The binder covers a surface of a helix-turn-helix protein from Actinomycetes where arginines and a few acidic residues surround exposed leucine, isoleucine and proline side chains. The complexes described here are models, and every binding outcome is a prediction drawn from them.

Target sequence: MVRLPLSPSEVDRGKRLGMALRRGRGARSILDTALAAGISPETLRKIETGRIATPAFPTIAAVADAIGLSLDEVWAEVREPEQRRSA

Starting binder sequence: SLQEQIMEVMKEEMEVIEKNGPGAIAEYKKLEKEYKEKGGKMSIAELVSFFAKAADRINDKFEAANKGDKEAEKEYDKLAAKLDSLIIELKKLA

In silico complex, binder last:
Amino acid sequence: MVRLPLSPSEVDRGKRLGMALRRGRGARSILDTALAAGISPETLRKIETGRIATPAFPTIAAVADAIGLSLDEVWAEVREPEQRRSA
Amino acid sequence: SLQEQIMEVMKEEMEVIEKNGPGAIAEYKKLEKEYKEKGGKMSIAELVSFFAKAADRINDKFEAANKGDKEAEKEYDKLAAKLDSLIIELKKLA
């Protein structure tokens, strides 16, 4: 894999992913969600805030499953709106 | 007692949180006040919910003020881990 720093686009995508997961978690606790997803609460906090911008796919899937979001819903929140952004 | 253990954890965390920004500190002080007023009247399950909700509010306030200060992030991570541990121990007692 490439060892280059994350691009601004990748950083931004990670923040959108984190925000989408945080919105989907809603009133559920960080702790309960993390345990259901099989990750530490620290890892979930870092994902939600974008401090981990590129979590592994199985981790994203497990969190989405724990909060009742489909992967299609996650992708819809993460992808750039057609008219707002350029890389 | 459990109540004394909870108060001790909160006091230790207050000492750590001073570097983490006014919003997170304010939420912790509010948590301590609410616990002193009603903690002895709550069941274990209610305490789990009470502290889990507080942890989320504190996290939201810390992250709203977070500007990427890595030392502040490290101190907050330690605090959050202690609160996580408290909640886990409470769940074991339920």

The starting binder, which is the initial running best, meets the target with helices 3 and 4. Its acidic residues face target R22, R25, R45 and R51, while I87, I88 and K91 gather around target L31. All substitutions are in the binder, and each candidate is built on the running best.

## Candidate 1: Y76F and K91Y

Both positions are in helix 4. Y76 grazes target R45, and K91 lies against target L31 while forming a salt bridge with D32. Relative to the running best, this candidate is predicted to bind better, and both substitutions are carried forward.

F76 has no steady target contact, and Y91 rests on target L35, giving up the salt bridge. Binder I88 shifts from target L31 to P41, and D77 loses an unfavorable approach to target E42. These rearrangements may help, but the comparison cannot assign the gain to either substitution.

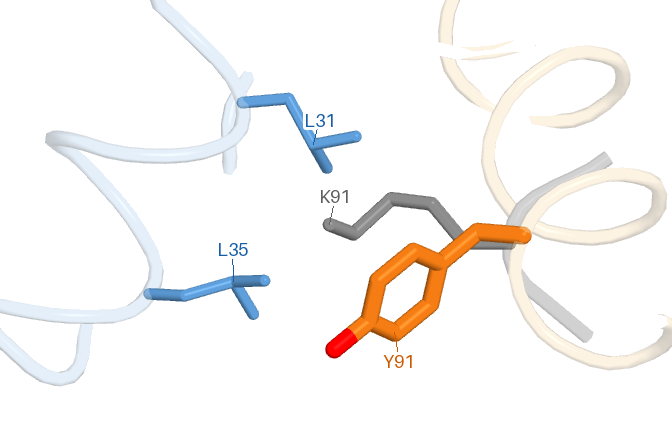
K91Y near target L31 and L35, with the old binder laid onto the new pose, the old side chain in gray, the new one in orange and target residues in blue. The close-ups each come from a single predicted structure, whose polar contacts are dashed; only those that persist from model to model count as bonds in the text.

## Candidate 2: D60R

D60, in helix 3, forms a salt bridge with target R22. The predicted binding call for D60R is a large loss, so D60 stays.

R60 pairs with target E48 but brings positive charge close to R22 and R25. Binder D56 also loses its hold on target R25 and the I30 backbone, pairing with R45 instead. Repulsion from the arginines likely outweighs the new pairing.

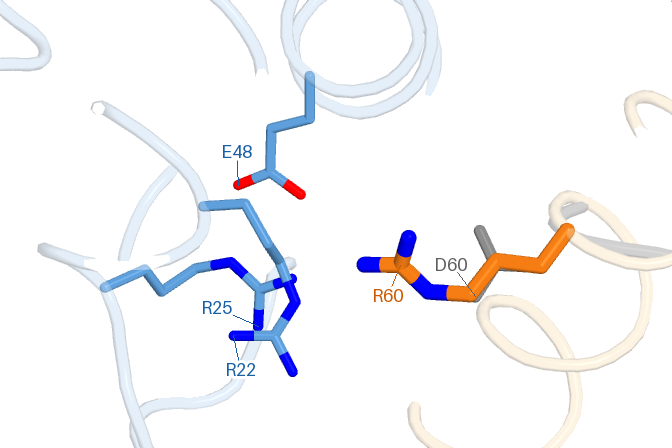
D60R with target R22, R25 and E48, the old binder laid onto the new pose.

## Candidate 3: A52R and D60H

In helix 3, A52 sits at the edge of contact with target S29 and L31, and D60 pairs with R22. Modelled with the target, this variant is seemingly a much weaker binder, and it is dropped.

No reliable pose emerges. Crowding at 52 and the loss of negative charge at 60 are both plausible causes, which this candidate cannot separate.

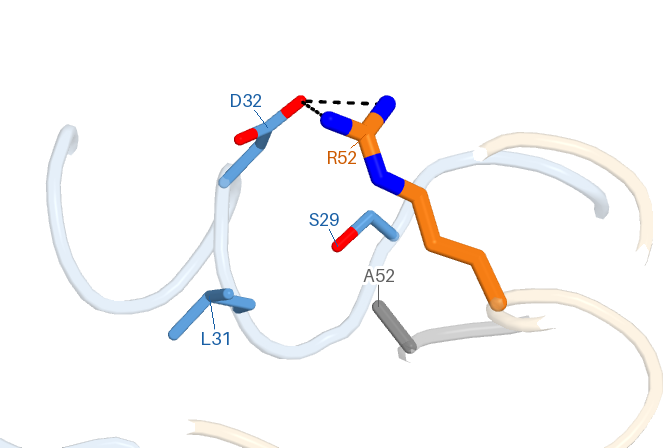
A52R with target S29, L31 and D32.

## Candidate 4: D56M

D56, in helix 3, forms a salt bridge with target R25, lies against S29 and hydrogen-bonds to the I30 backbone. D56M is predicted to make the design bind far worse, and the aspartate is retained.

The variant has no well-defined placement on the target. Methionine offers neither the charge nor the strong hydrogen-bond acceptors of a carboxylate, so it probably removes a polar anchor.

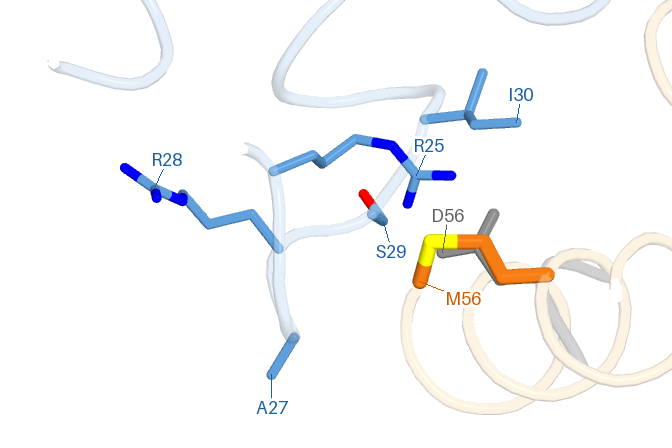
D56M laid onto the earlier pose, with target R25, A27, R28, S29 and I30.

## Candidate 5: A52L

This time A52, which brushes target S29 and L31, changes alone. Relative to the running best, A52L is expected to bind far worse, and it is discarded.

The modelled pose is again uncertain. Leucine might seem a natural partner for target L31, but both larger residues tried here accompany large losses, suggesting that there is little room.

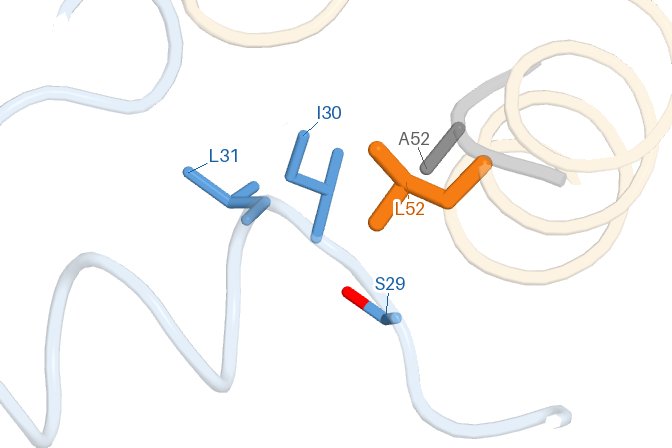
A52L with target S29, I30 and L31.

## Candidate 6: A81K

A81, in helix 4, makes only glancing contact with target E42 and R45. The computed call for A81K is a gain in binding, and it joins the running best.

K81 also only grazes those residues. Elsewhere, binder D56 settles against target I30 and I88 regains L31, while D77 stops packing against R51 and A80 against R45. Positive charge near target E42 may help, though the direct contacts do not explain the gain.

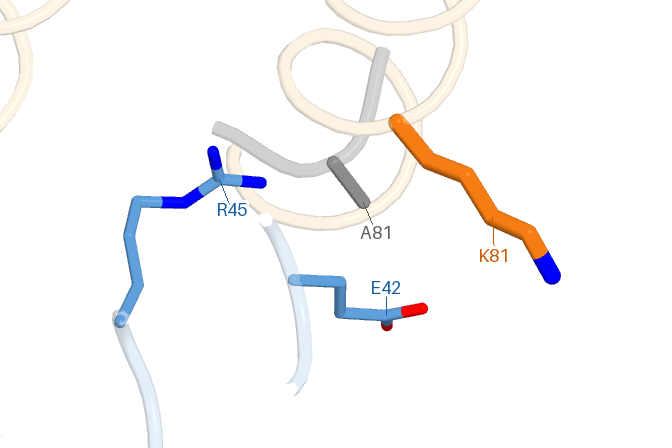
A81K with target E42 and R45.

## Candidate 7: E8K

E8, in helix 1, makes no lasting contact with the target. The modelled E8K variant seems about equal as a binder and is not adopted.

K8 makes no such contact either, so the charge reversal is probably too remote to matter.

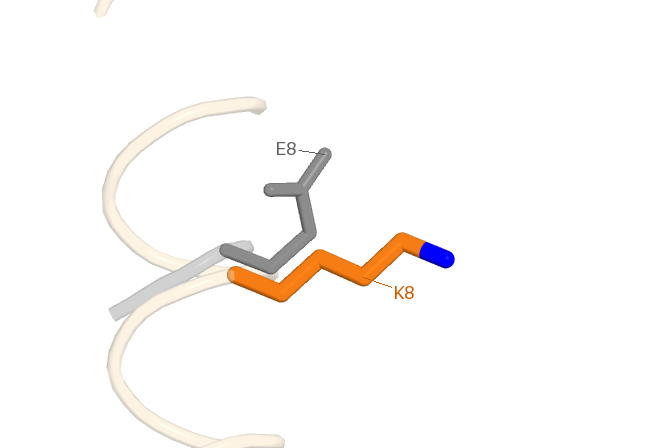
E8K, with no target residue close enough to draw.

## Candidate 8: E73Y

E73, in helix 4, forms a salt bridge with target R51. E73Y is expected to make binding far worse, so E73 remains.

The complex cannot be modelled with confidence. Tyrosine can stack against arginine, but here it apparently cannot replace the charge pairing.

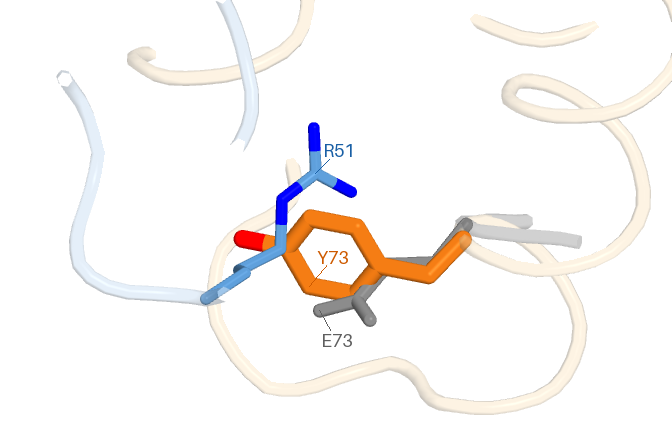
E73Y with target R51.

## Candidate 9: D77N

D77, a turn further along helix 4, also pairs with target R51. Relative to the running best, D77N is predicted to bind much worse, and it is set aside.

No dependable pose is found. Asparagine keeps nearly the shape of aspartate while removing its charge, which points to the charge as the important feature.

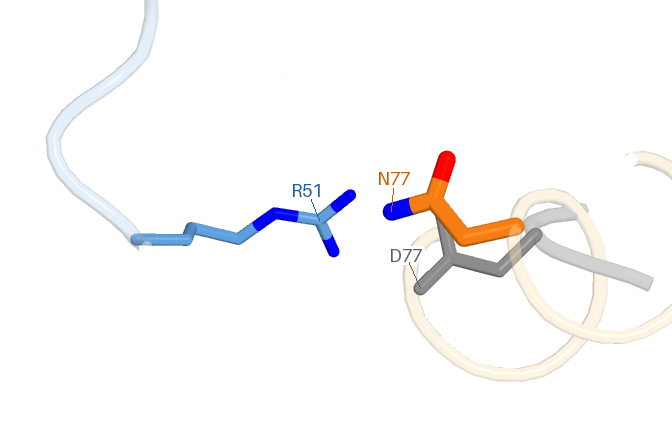
D77N laid onto the earlier pose, with target R51.

## Candidate 10: K53H

K53, in helix 3, has no steady partner on the target. The predicted call for K53H is a gain in binding, and it is carried forward.

H53 hydrogen-bonds to the backbone of target A27 and leans on S29. The compact ring likely suits this loop better than a flexible lysine, and it carries less positive charge toward an arginine-rich surface.

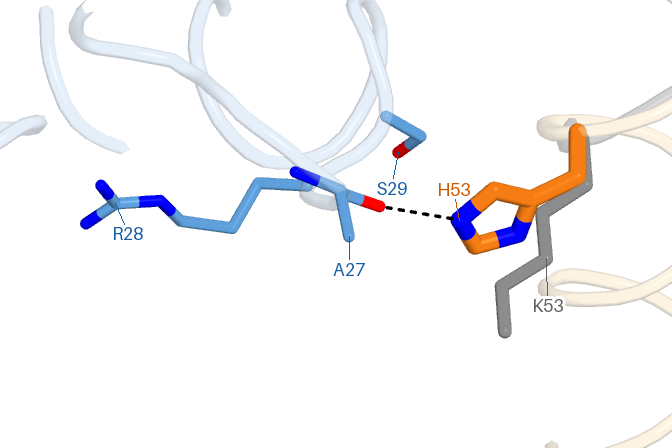
K53H with target A27, R28 and S29.

## Candidate 11: I25M

Binder I25, in helix 2, does not engage the target. In the modelled complex, I25M appears to bind about as well, and the running best stands.

M25 also stays out of contact. A salt bridge appears between binder K81 and target E42, without an evident benefit.

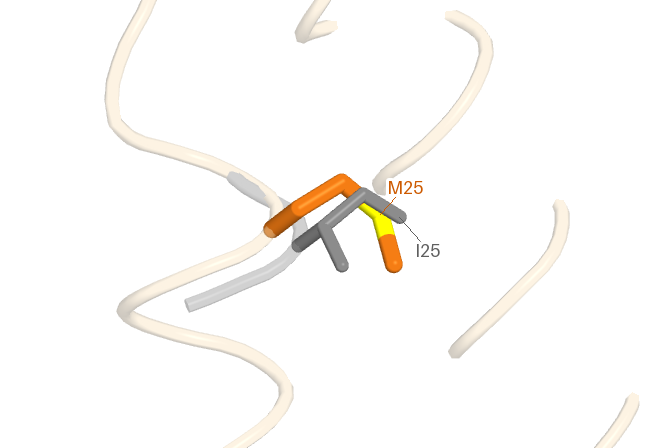
I25M, with no target residue near enough to show.

## Candidate 12: V48M

V48, in helix 3, lightly touches target L31. V48M is predicted to make the design bind much worse and is not kept.

M48 has no steady target contact, and binder E73 loses its packing and salt bridge with target R51. The longer side chain may disturb how the helices sit, although the local contacts do not explain that distant loss.

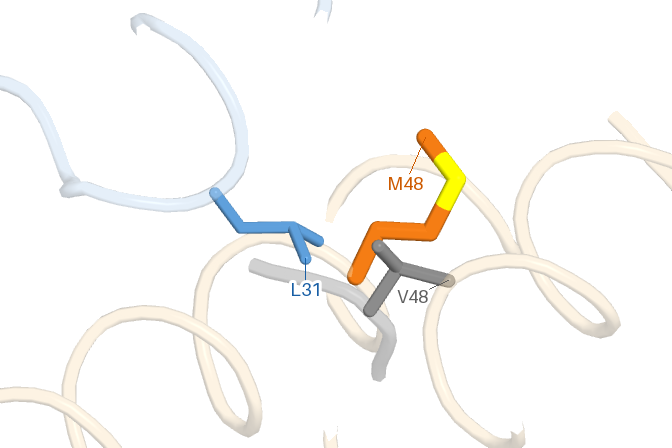
V48M with target L31.

## Candidate 13: G39S

G39, in helix 2, has no regular contact with the target. Relative to the running best, G39S is expected to bind about the same, so glycine stays.

S39 gains no target partner, as fits a position outside the interface.

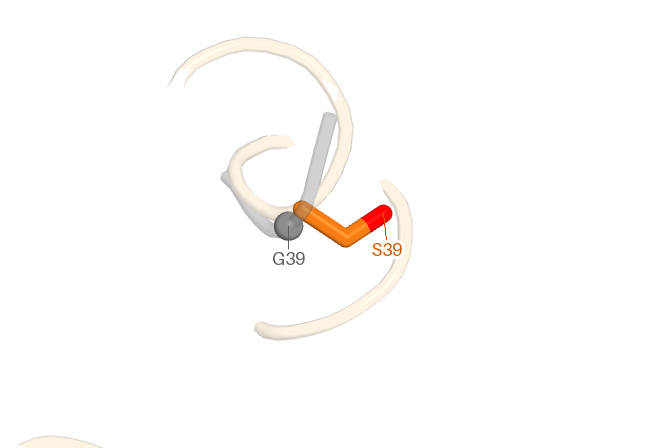
G39S, with no target residue within drawing range.

## Candidate 14: Y91K

Y91, in helix 4, rests against target L35, and this substitution restores the starting lysine. The computed binding call is a gain, and Y91K enters the running best.

K91 recovers the salt bridge with target D32 while keeping contact with L35. Binder K81 now lies against target E42, while A52 eases away from L31 and I88 from P41. Lysine probably suits this site because its hydrocarbon stem covers leucine and its tip reaches aspartate. The earlier gain may therefore have come from Y76F, though that substitution is never tested alone.

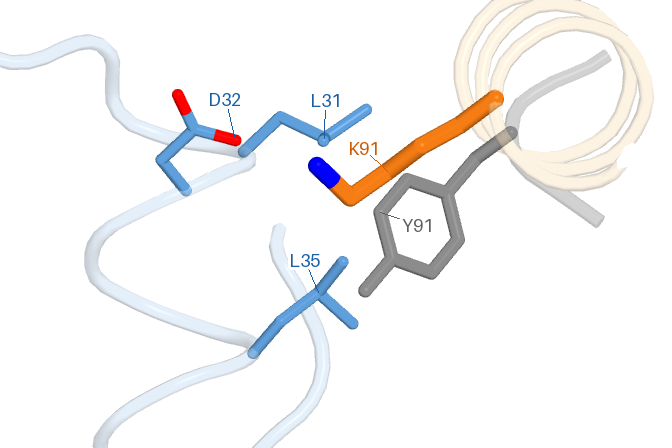
Y91K with target L31, D32 and L35.

## Candidate 15: K81R

K81, in helix 4, lies against target E42. The modelled K81R variant is seemingly much the same as a binder, and lysine is retained.

R81 keeps that contact and adds a salt bridge to E42, while binder E63 pairs with target R51. These additions bring no clear advantage, suggesting that either long, positive side chain serves.

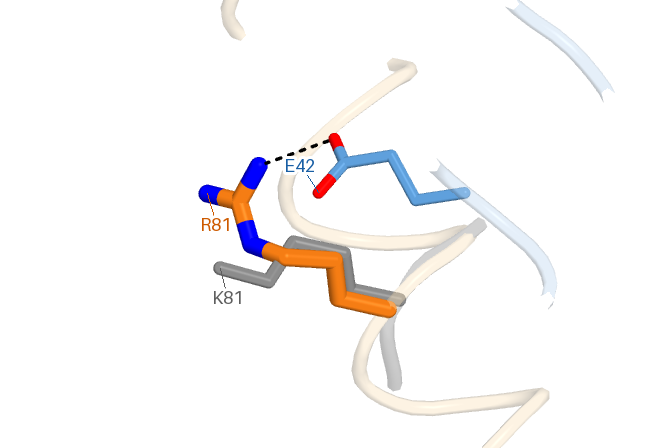
K81R with target E42.

## Candidate 16: K41I and D84Y

Binder K41, in helix 2, has no steady target contact. D84, in helix 4, lies against target P41 and pairs with R45. Together the substitutions are expected to leave binding about the same, and neither is adopted.

I41 remains out of contact, while Y84 covers target L31 and P41. Binder D77 takes over the pairing with R45, which F76 now touches, and A52 meets L31. However, I87 loses target L31 and K91 loses its bridge to D32. The gains and losses may cancel.

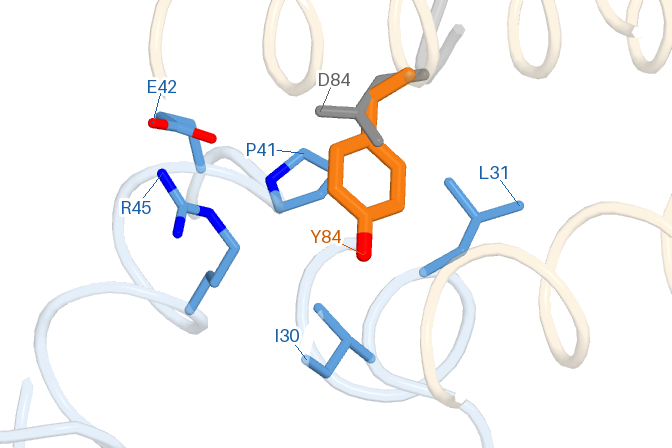
D84Y with target I30, L31, P41, E42 and R45.

## The overall best

The best design is candidate 14, which differs from the start by K53H, Y76F and A81K. It has a confidently modelled interface and is predicted to bind far better than the starting binder.

Final binder sequence: SLQEQIMEVMKEEMEVIEKNGPGAIAEYKKLEKEYKEKGGKMSIAELVSFFAHAADRINDKFEAANKGDKEAEKEFDKLAKKLDSLIIELKKLA

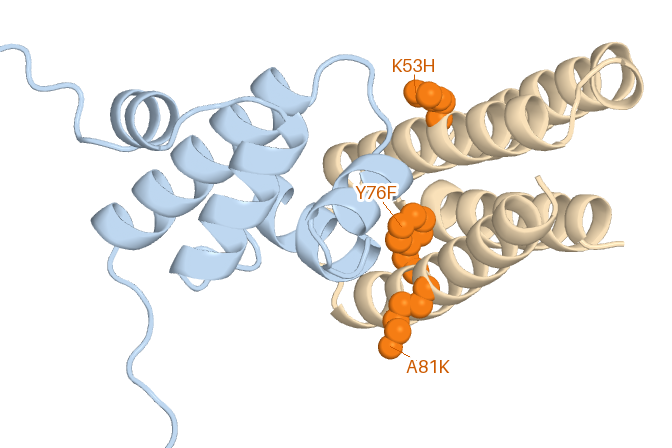
The whole final complex, with the target in pale blue, the binder in pale orange and side chains that differ from the start as orange spheres.

## What this target wants

The predictions favor carboxylates facing the target's arginines: binder D56 at R25 and the I30 backbone, and E73 and D77 at R51. They also favor aspartate over arginine at 60, although its bridge to target R22 is not a steady feature of the final model. Binder D84 pairs with target R45, but appears replaceable by tyrosine, at least alongside K41I.

Around these anchors, the models favor histidine at 53 against the target's A27 to S29 loop, lysine or arginine at 81 beside target E42, and lysine at 91 spanning target D32 and L35. Binder I87 and I88 supply hydrophobic cover for target L31, though neither is varied.

The predictions argue against neutralizing the acids at 56, 73 and 77, putting positive charge at 60, or enlarging A52 and V48. The substitutions tried away from the interface, in helices 1 and 2, offer no predicted benefit.